# Reading the interface between a minibinder and a bacterial HTH protein

The target was a bacterial DNA binding HTH domain-containing protein, or possibly one domain of it: MDIQKPTFTHIISKVSRSSSPGLPELRSVRNRYLAEVERFYLTELMKCTSGNVTSACKISGVSRSRLYALLHKHEISRHM

The starting design was an 86-residue minibinder: MNEEEIADKMILEFIEFSADFIDMFAEVRKKGKKKPNKEVSIEVLKILADMLRVLEAEDPEEIAKLPSKTMSTLEKVKRELKKMLQ

Predicted complex (target, then binder):
Amino acid sequence: MDIQKPTFTHIISKVSRSSSPGLPELRSVRNRYLAEVERFYLTELMKCTSGNVTSACKISGVSRSRLYALLHKHEISRHM
Amino acid sequence: MNEEEIADKMILEFIEFSADFIDMFAEVRKKGKKKPNKEVSIEVLKILADMLRVLEAEDPEEIAKLPSKTMSTLEKVKRELKKMLQ
């Protein structure tokens, strides 16, 4: 049911079980988590706006060029 | 616990909090009996933008700067999303 895609809770599971994670471990998990949250945000943004870049920029507050760069970085189609 | 350990714990707790919220929204979108309407989706997007800002800053003081309205809206939206899953 949920085995094929890691949940966001699963991404952080090693660190969340440790009472005192080391700084490199925390930074590594946080960086992966941040990238996944960013990808999730952009996917939902494009769905909510039906791929309309002007609307997406207004909702997100980022410039058009920044939005295109983020969509490219995450390989997100504007046709959602 | 020293200040660095407290800051790390606050950031980790924020990450855990945000992960729980995001997983619930993703589950509603995937398996919910009702789909979030556009207004709820925009509220979720605003909450996620604030979460991203905090995560990018690496600074627990950014958690404290979240508007109290954002946190109360997040809890309200979380309750509504749970109802959509049953």

The site was mostly helical. One stretch of the target presented R30, Y33, L34, V37, F40, Y41 and E44, another supplied F8, T9 and I12, and P21, L23 and L26 lay between them in the sequence. The binder met this surface with its first two helices.

All structures and binding effects here came from generating and evaluating computer models, not from measurements. In each round, a script mutated the best design so far, called the reference, and the result was compared with it.

## The middle of helix 1

Round 1 made I15→M, which was predicted to improve binding. The binder's isoleucine had rested against target I12, R30 and Y33, with a backbone hydrogen bond to Y33, and methionine kept all of these. Its longer, unbranched side chain may have fitted that surface more comfortably, though the contacts alone did not explain the gain. The M15 design became the reference.

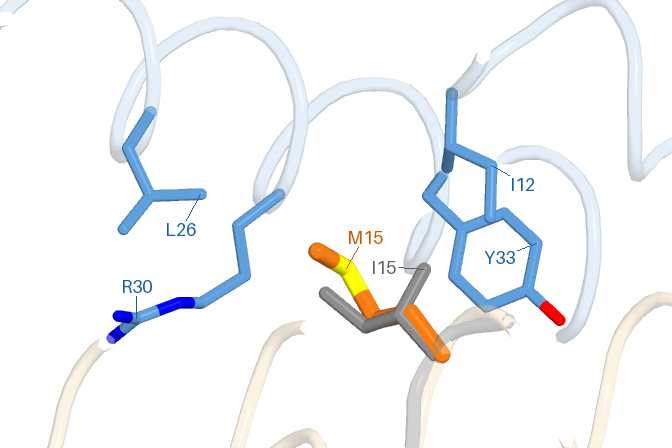
Binder I15→M, with the old side chain in gray, the new one in orange, and target I12, L26, R30 and Y33 in blue. Dashes in these pictures mark polar contacts in a single prediction; the description keeps to bonds found in a majority of the models.

## Helix 2 beside target Y41

In round 2, the binder's L45→W was computed to be strongly unfavorable. Leucine had lain against target Y41, E44, L45 and C48. Tryptophan reached target I59 as well, but binder F25, K38 and A49 lost their contacts with target E44, C48 and Y41, respectively. The bulky indole probably wedged the neighboring surfaces apart, and the mutation was dropped.

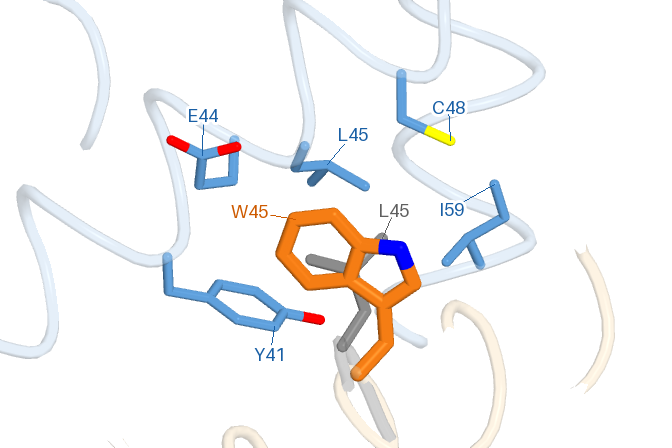
Binder L45→W among target Y41, E44, L45, C48 and I59.

Round 3 combined D8→N in helix 1 with L45→F, and predicted binding was essentially unchanged. Asparagine touched target L26 as aspartate had. Phenylalanine added target I59 and a backbone hydrogen bond to Y41, while binder K38, L48 and A49 gave up contacts. These gains and losses may have cancelled, and neither mutation was kept.

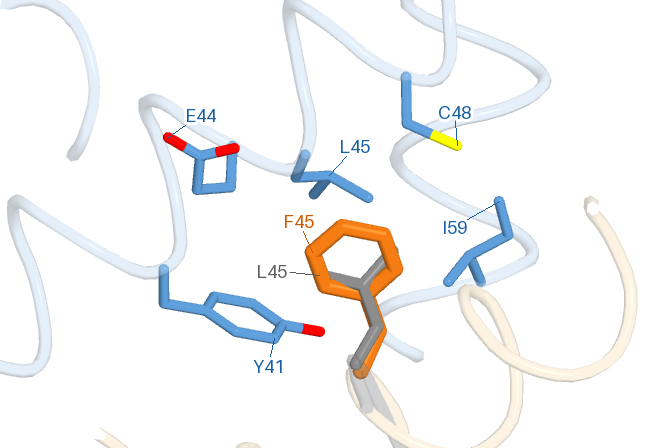
Binder L45→F with target Y41, E44, L45, C48 and I59.

## Around the target's aromatic residues

With D8→I and L48→D in round 4, the modelled interface deteriorated. Isoleucine extended the binder's reach from target L26 to P21, G22 and L23. On helix 2, aspartate stayed beside target F40 and Y41, where leucine had been. Burying a carboxylate against aromatic rings strips away water without supplying a countercharge, so L48→D was the likelier cause, although it was not tested alone. Both were discarded.

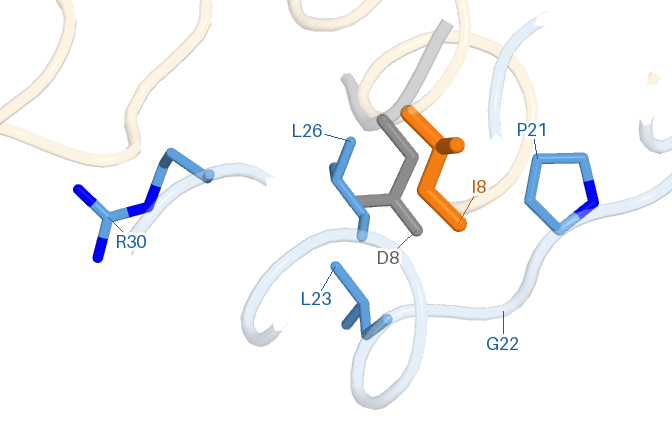
Binder D8→I near target P21, G22, L23, L26 and R30.

Round 5 paired A19→V with D23→G, both in helix 1, and was expected to hurt binding. Binder D23 had nestled against target T7 and F8, hydrogen bonding to the backbone of F8 and T9 and to the T9 side chain. Glycine lost all of this and only grazed target K5. Valine kept alanine's contacts with target Y33 but exchanged F8 for K5. Losing the aspartate's polar anchor was a plausible cause, though the larger valine could have contributed. The reference stayed as it was.

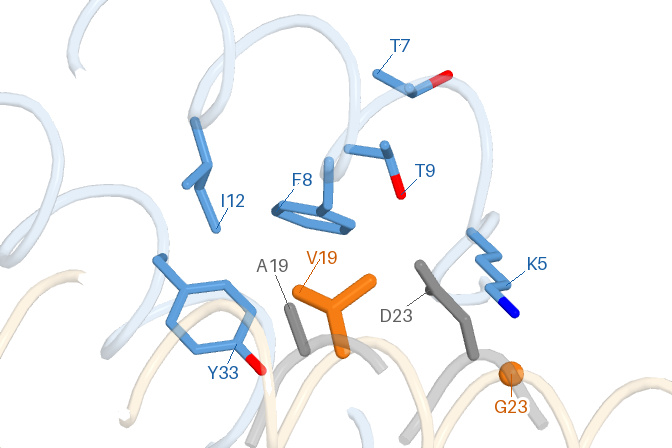
Binder A19→V and D23→G with target K5, T7, F8, T9, I12 and Y33.

Round 6 brought I22→L in helix 1 and L48→A in helix 2, and the modelled interface improved. Binder L22 met the same target residues as isoleucine: F8, V37 and F40. Alanine kept target F40 but let go of Y41, and binder V44 now touched F40 too. The helices may have settled differently around that ring, but the credit could not be assigned to either mutation. Both were carried forward.

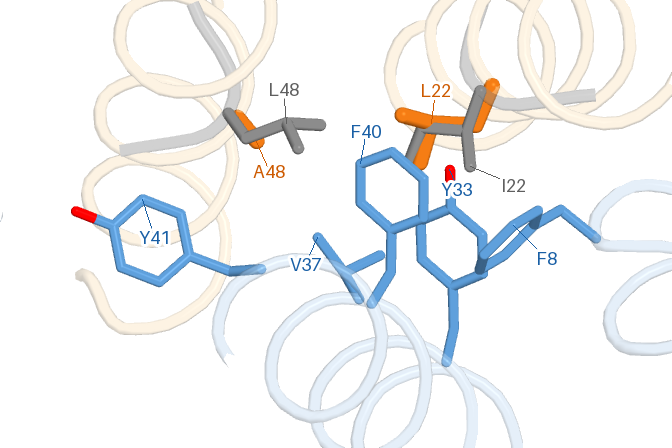
Binder I22→L and L48→A around target F8, Y33, V37, F40 and Y41.

## The patch from target Y41 to C48

The binder's L45→I, in round 7, was computed to be about neutral. Isoleucine preserved leucine's contacts with target Y41, E44, L45 and C48, while binder A48 and A49 picked up Y41. The patch appeared to accept either branching pattern, and the added contacts brought no clear advantage. Leucine stayed.

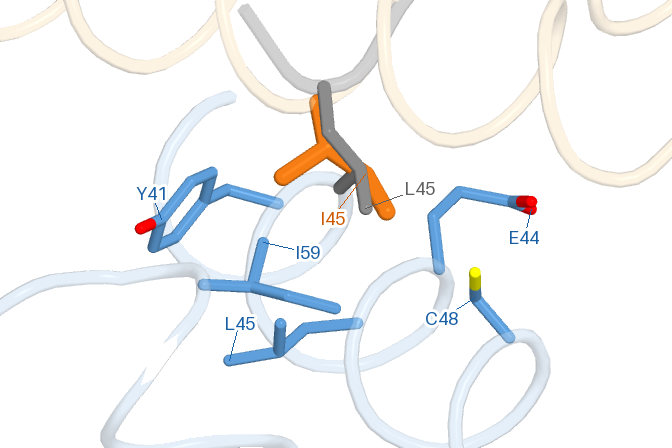
Binder L45→I beside target Y41, E44, L45, C48 and I59.

Round 8 tried K9→R with L45→V and was expected to make little difference. Neither lysine nor arginine at position 9 of helix 1 engaged the target consistently. The shorter valine no longer reached target C48 but held Y41, E44 and L45, suggesting that a somewhat smaller hydrophobic residue could serve here. Neither mutation was adopted.

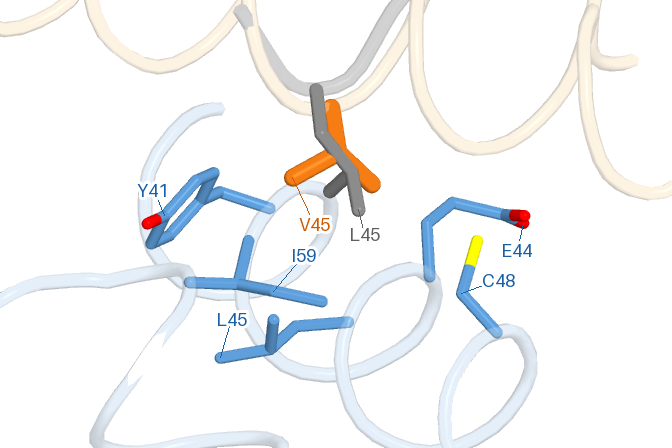
Binder L45→V facing target Y41, E44, L45, C48 and I59.

## The target loop at P21

In round 9, D8→K was computed to be favorable. Aspartate had touched only target L26, whereas lysine lay along both L23 and L26 and hydrogen bonded to the backbone of P21. Lysine offers a hydrocarbon stem that suits leucines and an amino tip that can donate to a backbone carbonyl. That combination probably mattered, and neither asparagine nor isoleucine had made the hydrogen bond. K8 joined the reference.

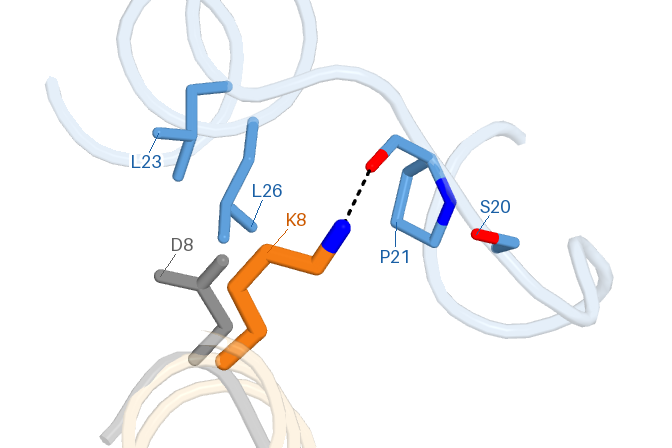
Binder D8→K alongside target S20, P21, L23 and L26.

## The surface around target Y33

Round 10 introduced A19→Y, which was predicted to impair binding severely. Alanine had sat against target F8 and Y33, with a backbone hydrogen bond to Y33. Tyrosine lost F8 and that bond, touching target Y33 and E36 in a shifted pose, and binder K8 came away from target P21 and L26. There was apparently no room for a ring here, which also fitted the possibility that valine had been too large in round 5. Alanine remained.

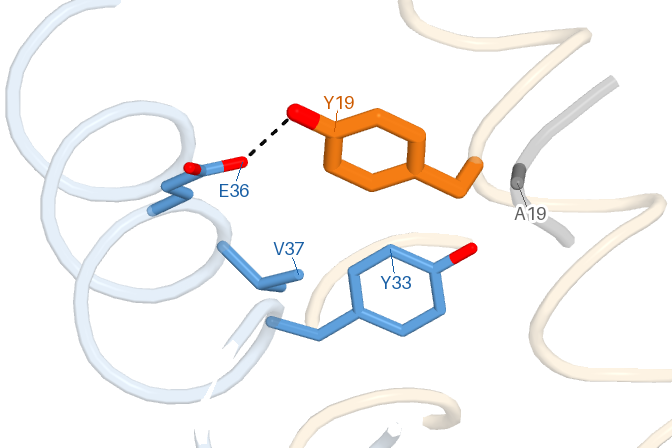
Binder A19→Y with target Y33, E36 and V37, the old binder laid onto the new pose.

After L55→A in round 11, the modelled interface deteriorated sharply. This helix 2 leucine had spanned target Y33, L34 and V37 and made a backbone hydrogen bond to R30. Alanine retained only L34, probably leaving a hydrophobic hollow unfilled. A salt bridge gained between binder E58 and target R27 did not make up the difference, and leucine was kept.

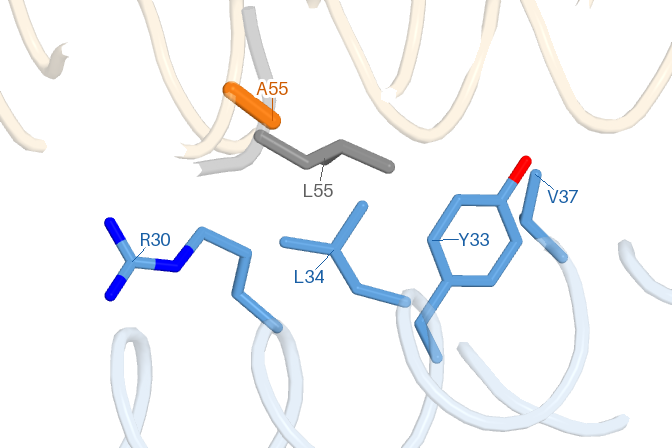
Binder L55→A against target R30, Y33, L34 and V37.

S18→N, the helix 1 mutation of round 12, was expected to hurt binding greatly. Serine had hydrogen bonded to target Y33, but asparagine hardly met the tyrosine, and binder L22 lost its contact with target V37. Both side chains are polar, yet hydrogen bonds depend on distance and angle, and the larger amide presumably could not reproduce the hydroxyl's geometry. The reference retained serine.

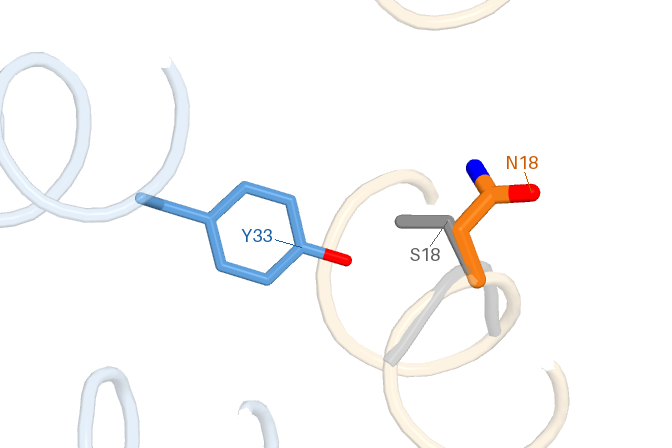
Binder S18→N next to target Y33.

## The flanks of the site

Round 13 made E4→R, with no appreciable change in predicted binding. Near the start of helix 1, glutamate had leaned on target L23, which arginine only brushed. Reversing the charge with so little effect suggested that this position contributed little. The mutation was not carried forward.

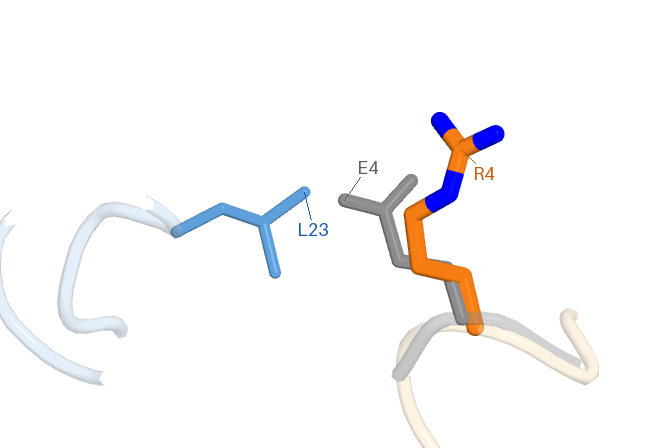
Binder E4→R near target L23.

With F25→K in round 14, the modelled interface was about as good as before. Phenylalanine, on helix 1, had rested on target F40 and E44. Lysine still touched F40 and formed a salt bridge with E44, so the charge pair may have compensated for the missing ring. The reference kept phenylalanine.

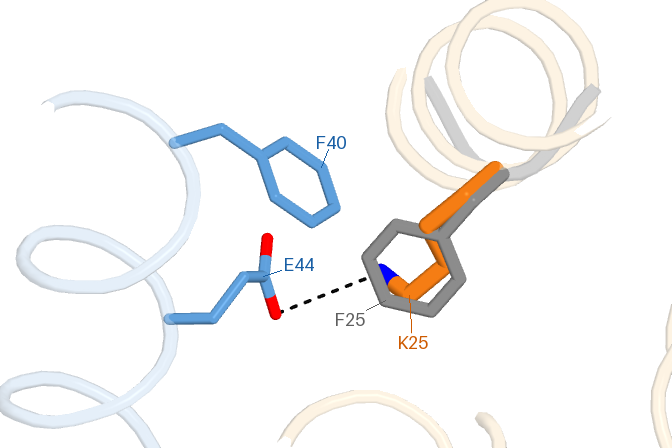
Binder F25→K with target F40 and E44.

In round 15, I11→L was expected neither to help nor to hurt. Both isomers contacted target L26 and R30 from helix 1, which suggested that hydrophobic bulk mattered more here than exact shape. Isoleucine stayed in place.

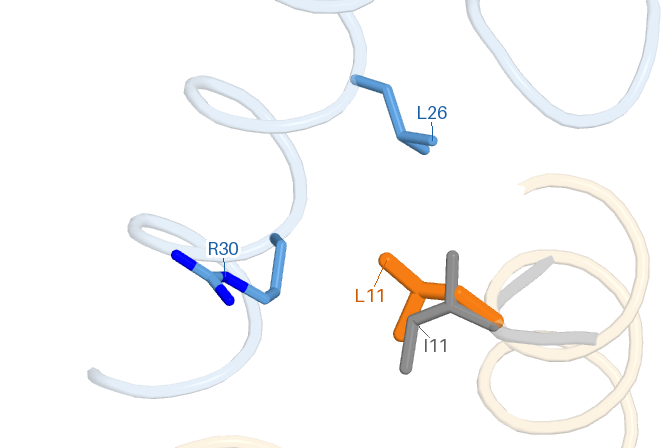
Binder I11→L beside target L26 and R30.

Round 16 combined F25→M with V44→L and was computed to be highly unfavorable. In the reference, binder F25 and V44 had approached target F40 from helices 1 and 2, with F25 also touching E44. The variant could not be placed reliably on the target, so its contacts offered no explanation. Since position 25 had tolerated lysine, crowding by the larger leucine was one possibility, but neither mutation was isolated. Both were dropped.

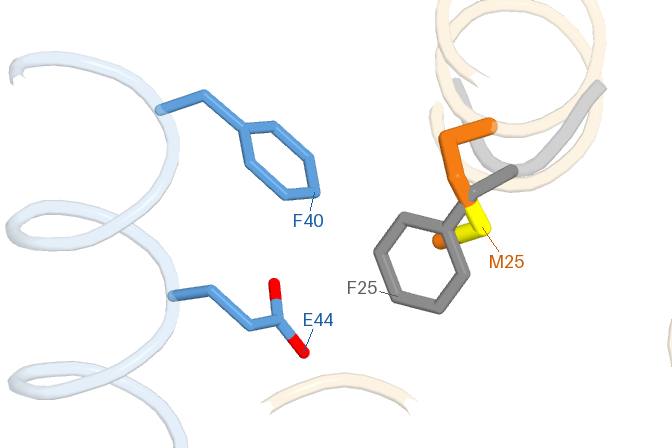
Binder F25→M with target F40 and E44, the variant laid onto the earlier design's pose.

## The interface as a whole

The best design was the reference established in round 9, carrying D8→K, I15→M, I22→L and L48→A. It was predicted to bind far better than the starting design, and its interface was modelled with confidence.

Its sequence was: MNEEEIAKKMILEFMEFSADFLDMFAEVRKKGKKKPNKEVSIEVLKIAADMLRVLEAEDPEEIAKLPSKTMSTLEKVKRELKKMLQ

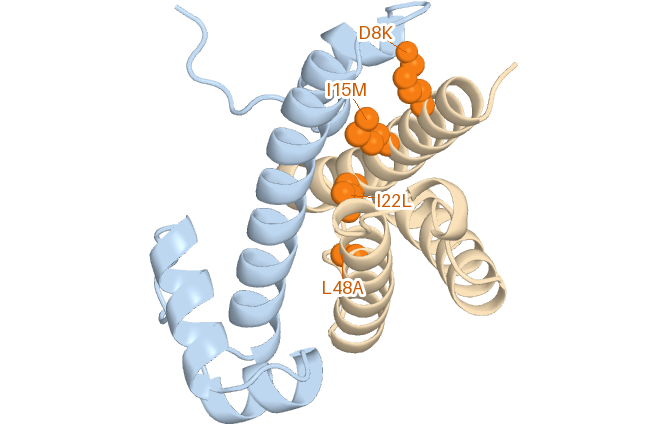
The final complex, with the target in pale blue, the binder in pale orange and the side chains that differ from the start as orange spheres.

The predictions favored a closely fitted hydrophobic face centered on target Y33, V37, F40 and Y41. The binder positions around Y33 appeared especially demanding: methionine at 15, a small hydrogen-bonding serine at 18, a compact alanine at 19 and a full-sized leucine at 55. Near target F40, binder L22 and A48 were favored as a pair, while position 45 accepted several medium-sized hydrophobic side chains.

Toward the edges, the models favored polar groups that reached the target's backbone: binder K8 at P21 and, less certainly, binder D23 at F8 and T9. Binder positions 4, 11 and 25 each tolerated the single substitution tried there. The predictions argued against a large ring at binder position 19, tryptophan at 45, asparagine at 18 and alanine at 55. On the weaker evidence of paired mutations, they also discouraged aspartate at 48, valine at 19 with glycine at 23, and methionine at 25 with leucine at 44.